Student: The target is a DUF4136 domain-containing protein from Dyadobacter.

Target sequence: MKKICILMILMVGCNTKSCNMDNLAGTLGTFQPWGFAASEDQMNKAIANLYAQNPKYVIPEKWKYLDNWEESGYGFLQGKIFYFGQIPEEMYYVSYSSDHIDDMKVMAISVRAVTDGNDSMRWFKNDEIQESEQKRINNRFYEEIIKKLEKLLGVPAQKFNP

Starting minibinder: NNEPFSKEEVEELKKIAEELIEKAGYAEDEEKFEKLKAILMLIIPAAADEGDEEKTIKKMEKAIKEFKARN

Computed backbone of the complex, before any changes:
């Protein structure tokens, strides 16, 4: 039909749908993002080993009803839930995906949502959390999960700006 | 004023990264060379908005030192 329509999309130079097709939707507005020089298979194995070495992070039976991300339409994401049974009791829904920077592969990972330590035990996104809690959550994720992933992957984590 | 690295600066940093890996003794170890290259190359975009060249190179040197300690 009209090739002009295709050229108009290309001439605008911001086909955001094409730019976002290779990235997971909604990665903006997550908690602190990290990048590793690692493949998806390497990250999958590292996370499996992390759980095996730290069974305390496995979601307990009483909270398994909150593992509803696939049913809520997030089944296309690589997502994992990490449980923290110490004060405060909370869980982090973490997503990770492969991306490319200047033809280099990067494994991007960040907290997407958290439960808080209150009786509600529901998922909250970054913009629903006060700044001081955002900082605490980012620090716990770094100290507990990212540092262990560095050791399991054998590469340092790089802190990325949103 | 934190300006992103130019394309020329990125290419220079890539060359410096390879030189650092060679000077560290990995020029003839293809597996370790490529692994270190992947690690160092990721430092460049992670530092682009805040970093200067000197700071970025120091991060590369630190990463090589840590790699040597592990391997």
């Amino acid at each position: 039909m009209k090739k002009i329509c295709i050229l108009m999309i290309l001439m605008v130079g911001c086909n955001t749908k094409s730019c976002n097709m290779d990235n997971l939707a909604g990665t903006l507005g997550t908690f602190q993002p990290w990048g590793f020089a690692a493949s998806e298979d390497q990250m999958n194995k590292a996370i499996a080993n992390l759980y095996a070495q730290n069974p305390k992070y496995v979601i307990p039976e009483k909270w398994k009803y909150l593992d509803n991300w696939e049913e809520s339409g997030y089944g296309f994401l690589q997502g994992k839930i990490f449980y923290f049974g110490q004060i405060p009791e909370e869980m982090y829904y973490v997503s990770y995906s492969s991306d490319h920077i200047d033809d280099m592969k990067v494994m991007a990972i960040s907290v997407r949502a958290v439960t808080d330590g209150n009786d509600s035990m529901r998922w909250f996104k970054n913009d629903e959390i006060q700044e001081s809690e955002q900082k605490r959550i980012n620090n716990r994720f770094y100290e507990e999960i990212i540092k262990k992933l560095e050791k399991l992957l054998g590469v340092p984590a790089q802190k990325f700006n949103p | 004023n934190n300006e992103p690295f130019s394309k020329e600066e990125v290419e220079e940093l890539k060359k410096i990264a390879e030189e650092l890996i060679e000077k560290a003794g990995y020029a003839e170890d293809e597996e370790k060379f490529e692994k270190l290259k992947a690690i160092l190359m990721l430092i460049i975009p992670a530092a682009a908005d805040e970093g200067d060249e000197e700071k970025t190179i120091k991060k590369m040197e630190k990463a090589i030192k840590e790699f040597k300690a592990r391997n």

Tutor: Every structure and outcome here is a prediction, untested by experiment.

Student: The binder's Leu42 rests against target Phe36, Ala37, Val106, Gln158 and Phe160. Does Leu42Ala make the binder stickier?

Tutor: No, it is predicted to be far less sticky, with no reliable placement on the target. Alanine is probably too short to fill this largely hydrophobic patch.

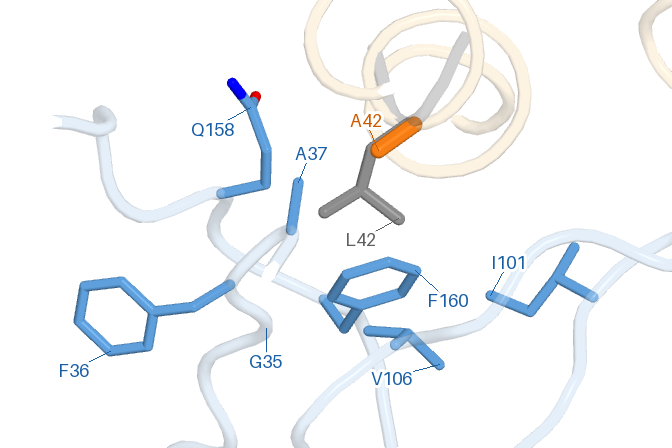
Leu42Ala is overlaid on the earlier pose, with the old side chain gray, the new one orange, and target residues including Phe36, Val106 and Phe160 blue. Each close-up shows one of several predicted models, with close polar atoms joined by dashes; a bond that most other predictions lack is treated as absent in the text.

Student: At that same patch, does Leu42Thr gain or lose affinity?

Tutor: It loses a great deal of predicted affinity, and no convincing complex forms. Threonine, shorter and more polar, likely cannot reproduce leucine's packing.

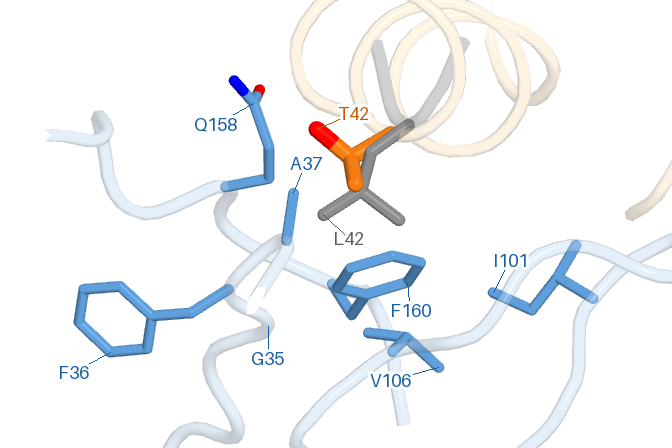
Leu42Thr is overlaid on the earlier pose beside target Phe36, Val106 and Phe160.

Student: Binder Lys14, in helix 1, forms a salt bridge with target Asp102. How does Lys14Asn affect recognition?

Tutor: Modelled recognition suffers badly, leaving the pose uncertain. Neutral asparagine cannot keep the charge pair, which suggests the bridge is an anchor.

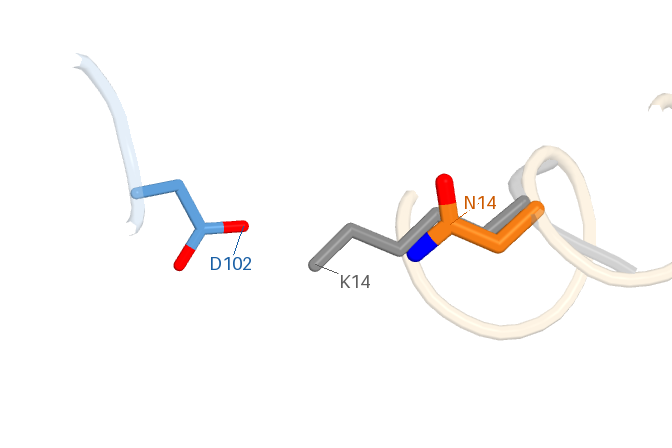
Lys14Asn is shown on the earlier pose with target Asp102.

Student: Binder Lys35, in helix 2, only grazes target Gly154 and Val155. Does Lys35Val leave affinity intact?

Tutor: No, predicted affinity drops sharply, and no dependable pose emerges. Such light contacts don't explain this, though beta-branched valine may weaken the helix.

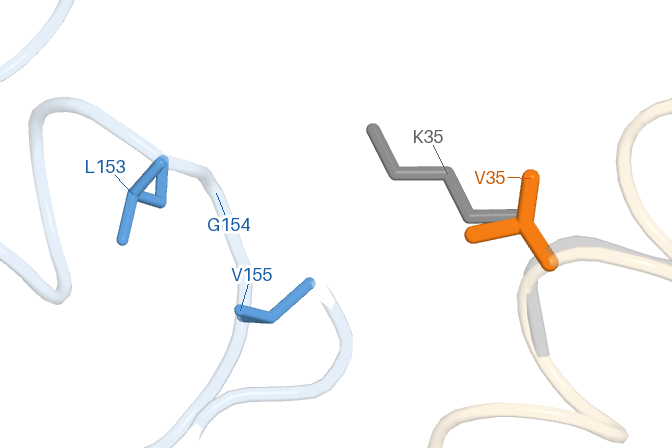
Lys35Val is shown on the earlier pose near target Leu153, Gly154 and Val155.

Student: Further along that helix, Ala46 meets target Gln158 and Phe160. Is Ala46Asp stickier?

Tutor: No, far less sticky in the prediction, with no clear docking position. Burying a charge against phenylalanine is probably costly.

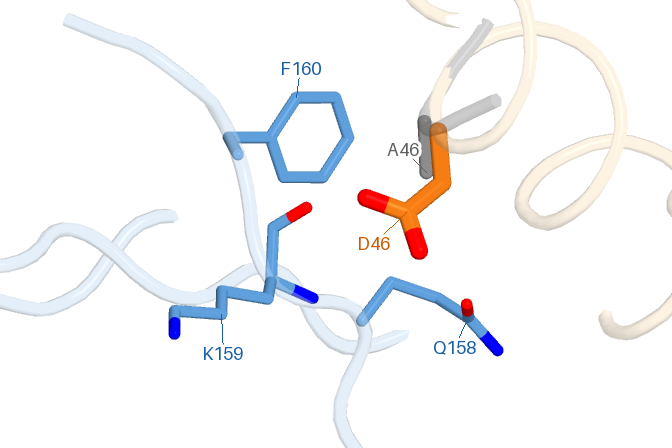
Ala46Asp is overlaid on the earlier pose by target Gln158, Lys159 and Phe160.

Student: Binder Met41, also in helix 2, leans on target Met104. Tell me whether Met41Tyr gains or loses affinity.

Tutor: It gains predicted affinity. The binder shifts, and tyrosine touches target Ile101 as well as Met104, its broad ring plausibly covering more hydrophobic surface. This variant replaces the start as the working design.

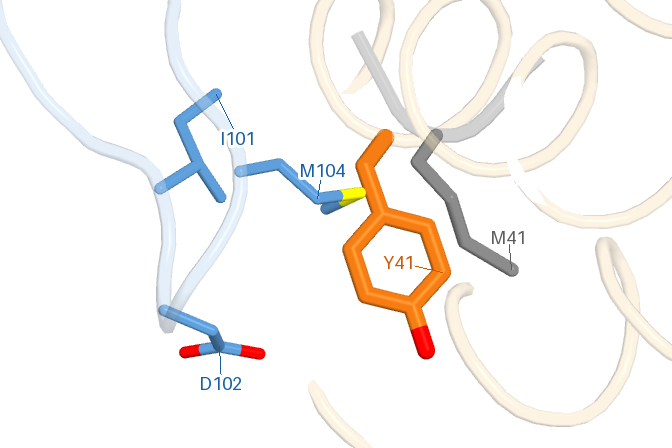
Met41Tyr is shown with target Ile101, Asp102 and Met104.

Student: Binder Arg70, in helix 3, now just brushes target Gly154. What does Arg70Leu do to recognition?

Tutor: Predicted recognition improves greatly, so the swap stays. In an adjusted pose, leucine nestles against target Glu150, Lys151, Gly154, Val155 and Pro156, apparently a surface suited to a compact nonpolar group. Binder Lys35 and Glu66 gain packing with target Val155 and Pro156 respectively, and binder Asn71 hydrogen-bonds to the target's Gly154 backbone, although Leu42 leaves target Ala37.

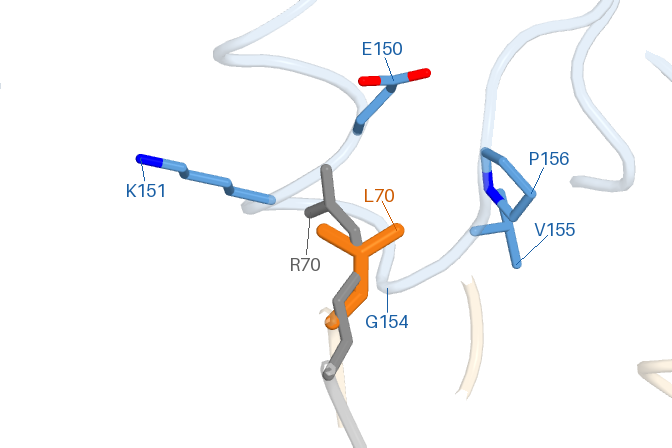
Arg70Leu is shown by target Glu150, Lys151, Val155 and Pro156, with the old binder overlaid on the new pose.

Student: Given that contact between binder Glu66 and target Pro156, does Glu66Ile leave affinity intact?

Tutor: No, computed affinity falls steeply, with no trustworthy pose. Glutamate's polarity may matter here, but the proline contact alone doesn't explain it.

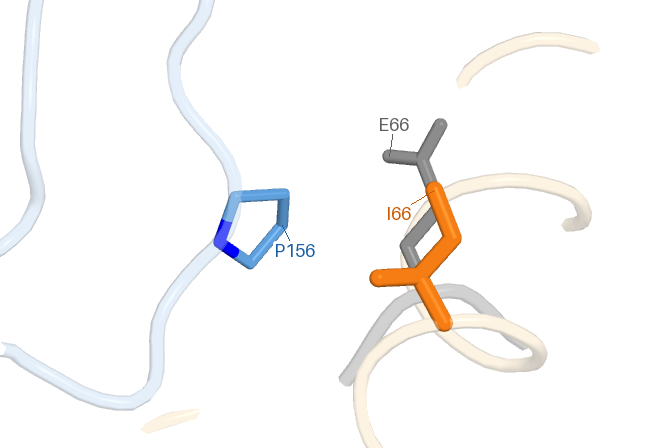
Glu66Ile is shown on the earlier pose with target Pro156.

Student: Binder Ala47, in helix 2, has no consistent target contact. Does Ala47Asn make it stickier?

Tutor: No, it is predicted to be about equally sticky. The pose moves, but asparagine finds no lasting partner either. The working design keeps alanine.

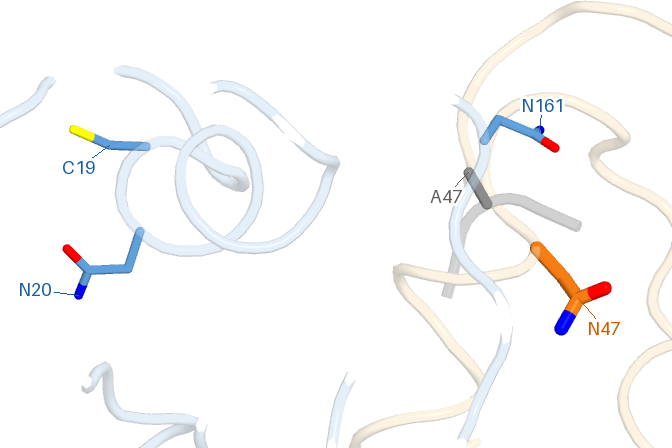
Ala47Asn is shown with target Cys19, Asn20 and Asn161.

Student: Binder Lys7, in helix 1, also lacks a regular partner. Does Lys7Asp gain or lose affinity?

Tutor: Neither; predicted affinity is essentially unchanged. Aspartate skims target Asn15 in a shifted pose, probably too lightly for the reversed charge to matter. Lysine stays.

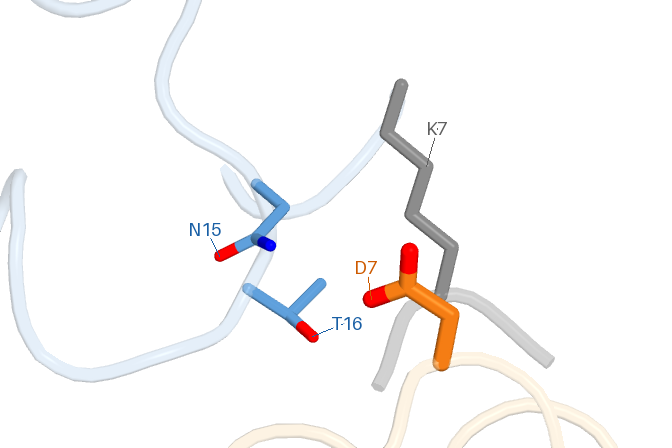
Lys7Asp is shown with target Asn15 and Thr16.

Student: Binder Ala38, in helix 2, sits against target Met104. How does Ala38Gly affect recognition?

Tutor: Recognition suffers in the model. The binder shifts, and glycine makes only glancing contact with target Ala37. Removing the methyl likely costs both packing and helix stability.

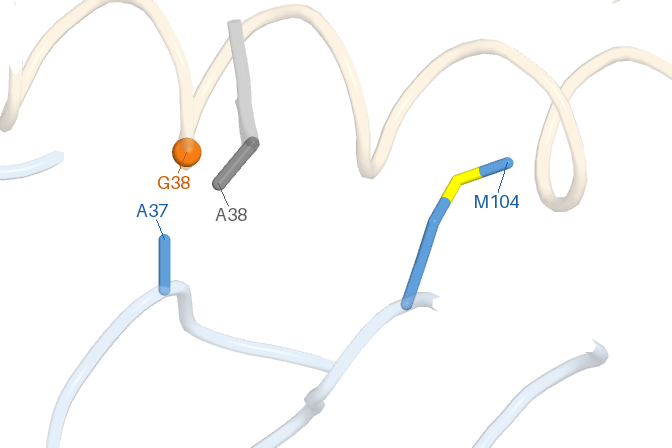
Ala38Gly is shown with target Ala37 and Met104.

Student: By this step, binder Leu42 contacts target Gly35, Phe36, Ile101, Val106, Gln158 and Phe160. Does Leu42Met leave affinity intact?

Tutor: Yes, predicted affinity is intact. With some repositioning, methionine keeps those partners and adds target Ala37, while binder Phe67 reaches target Val155 and Pro156. A sizeable hydrophobic side chain seems sufficient, but without a clear gain, leucine stays.

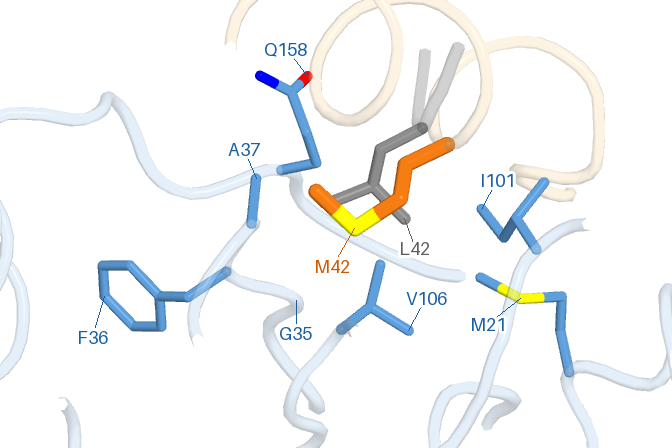
Leu42Met is shown among target Phe36, Ala37, Ile101, Val106 and Gln158.

Student: Back at binder Ala38, against target Met104, is Ala38Asn stickier?

Tutor: No, it is expected to be much less sticky. Asparagine scarcely meets target Ala37 and Met104. As the pose moves, binder Leu42 regains target Ala37, but binder Lys35, Lys37 and Tyr41 lose target Val155, Met104 and Ile101 respectively. A larger polar group probably fits poorly in this tight spot.

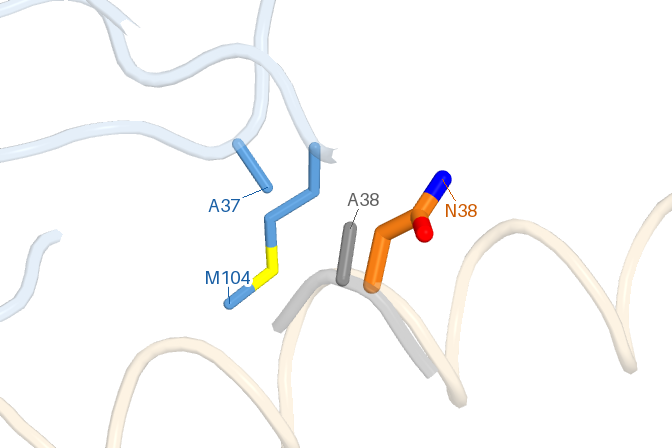
Ala38Asn is shown with target Ala37 and Met104.

Student: Binder Leu70 lies against target Glu150, Lys151 and Gly154 through Pro156. Does Leu70Trp gain or lose affinity?

Tutor: It loses predicted affinity. Tryptophan keeps all those partners except Lys151, but the binder shifts, separating its Lys35 and Glu66 from target Val155 and Pro156. The ring may be too bulky.

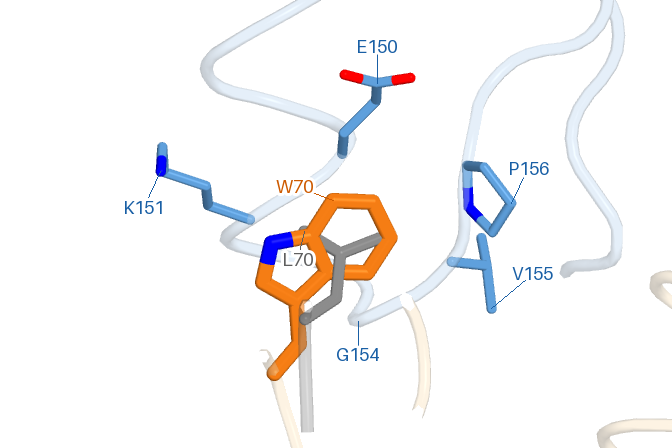
Leu70Trp is shown with target Glu150, Lys151, Gly154, Val155 and Pro156.

Student: Returning to binder Glu66, beside target Pro156, what does Glu66Leu do to recognition?

Tutor: Predicted recognition suffers severely. The binder docks differently, with Leu66 on target Gly35, Phe36, Ala37 and Gln158, overlapping the site binder Leu42 had held. Since isoleucine also fares badly, extra hydrophobic surface here may encourage competing arrangements.

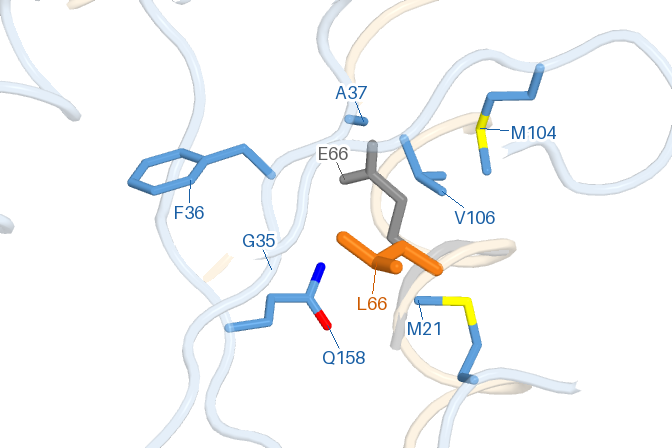
Glu66Leu is shown by target Gly35, Phe36, Ala37 and Gln158, with the old binder overlaid on the new pose.

Student: Binder Ile43, in helix 2, touches target Gln158. Does Ile43Val leave affinity intact?

Tutor: Predicted affinity actually increases, and the swap joins the working design. Valine retains that contact, while binder Asp49 gains a hydrogen bond to target Asn161 in a shifted pose. The smaller side chain may let the helix settle better.

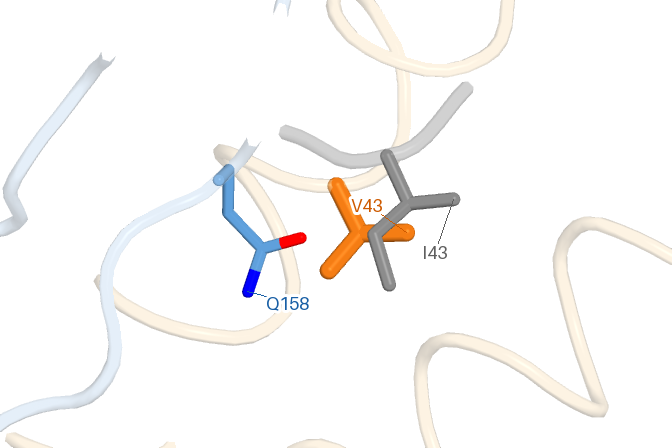
Ile43Val is shown with target Gln158.

Student: Its neighbor Ile44 makes no persistent target contact. Does Ile44Arg make the binder stickier?

Tutor: No, it is modelled as far less sticky, with no credible pose. Target contacts don't explain this; perhaps isoleucine supports the binder's own fold.

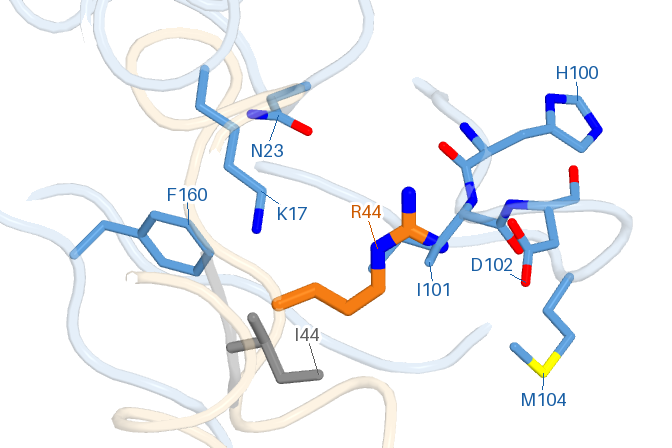
Ile44Arg is overlaid on the earlier pose near target Ile101, Asp102, Met104 and Phe160.

Student: Binder Tyr41 spans target Ile101 and Met104. Does Tyr41Leu gain or lose affinity?

Tutor: It loses predicted affinity heavily, and its placement becomes uncertain. Hydrophobicity alone seems insufficient, as leucine lacks both methionine's reach and tyrosine's flat face.

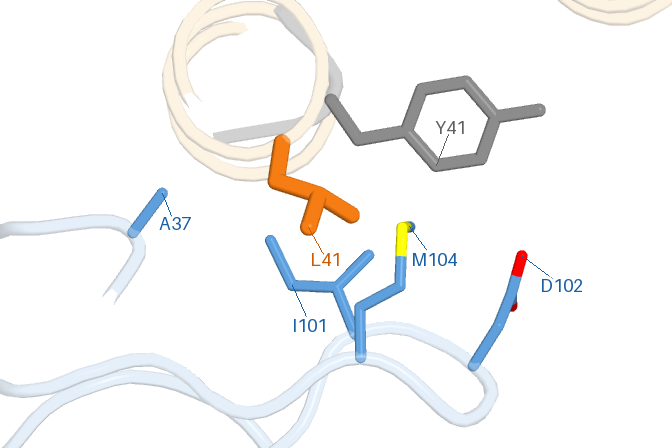
Tyr41Leu is overlaid on the earlier pose near target Ile101 and Met104.

Student: Which design comes out best overall?

Tutor: Met41Tyr/Ile43Val/Arg70Leu, which has a confidently modelled interface and is predicted to bind far better than the start.

Its sequence: NNEPFSKEEVEELKKIAEELIEKAGYAEDEEKFEKLKAILYLVIPAAADEGDEEKTIKKMEKAIKEFKALN

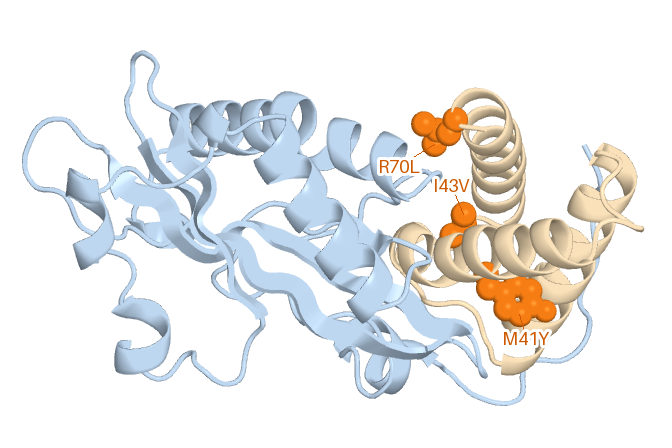
The whole final complex shows the target in pale blue, the binder in pale orange, and Met41Tyr/Ile43Val/Arg70Leu as orange spheres.

Student: So what does this target want from a binder?

Tutor: The predictions favor a closely fitted hydrophobic face on binder helix 2. That means leucine or methionine at 42 against target Phe36, Val106 and Phe160, tyrosine at 41 across target Ile101 and Met104, alanines at 38 and 46, and valine over isoleucine at 43. On helix 3, they favor leucine at 70 against the target's Gly154 to Pro156 loop.

They also favor keeping binder Lys14 opposite target Asp102, along with binder Lys35, Ile44 and Glu66, which matter more than their contacts suggest. The swaps at binder positions 7 and 47 make little difference. The predictions argue against short side chains at 42, leucine at 41, glycine or asparagine at 38, aspartate at 46, branched hydrophobic residues at 66, and tryptophan's bulk at 70.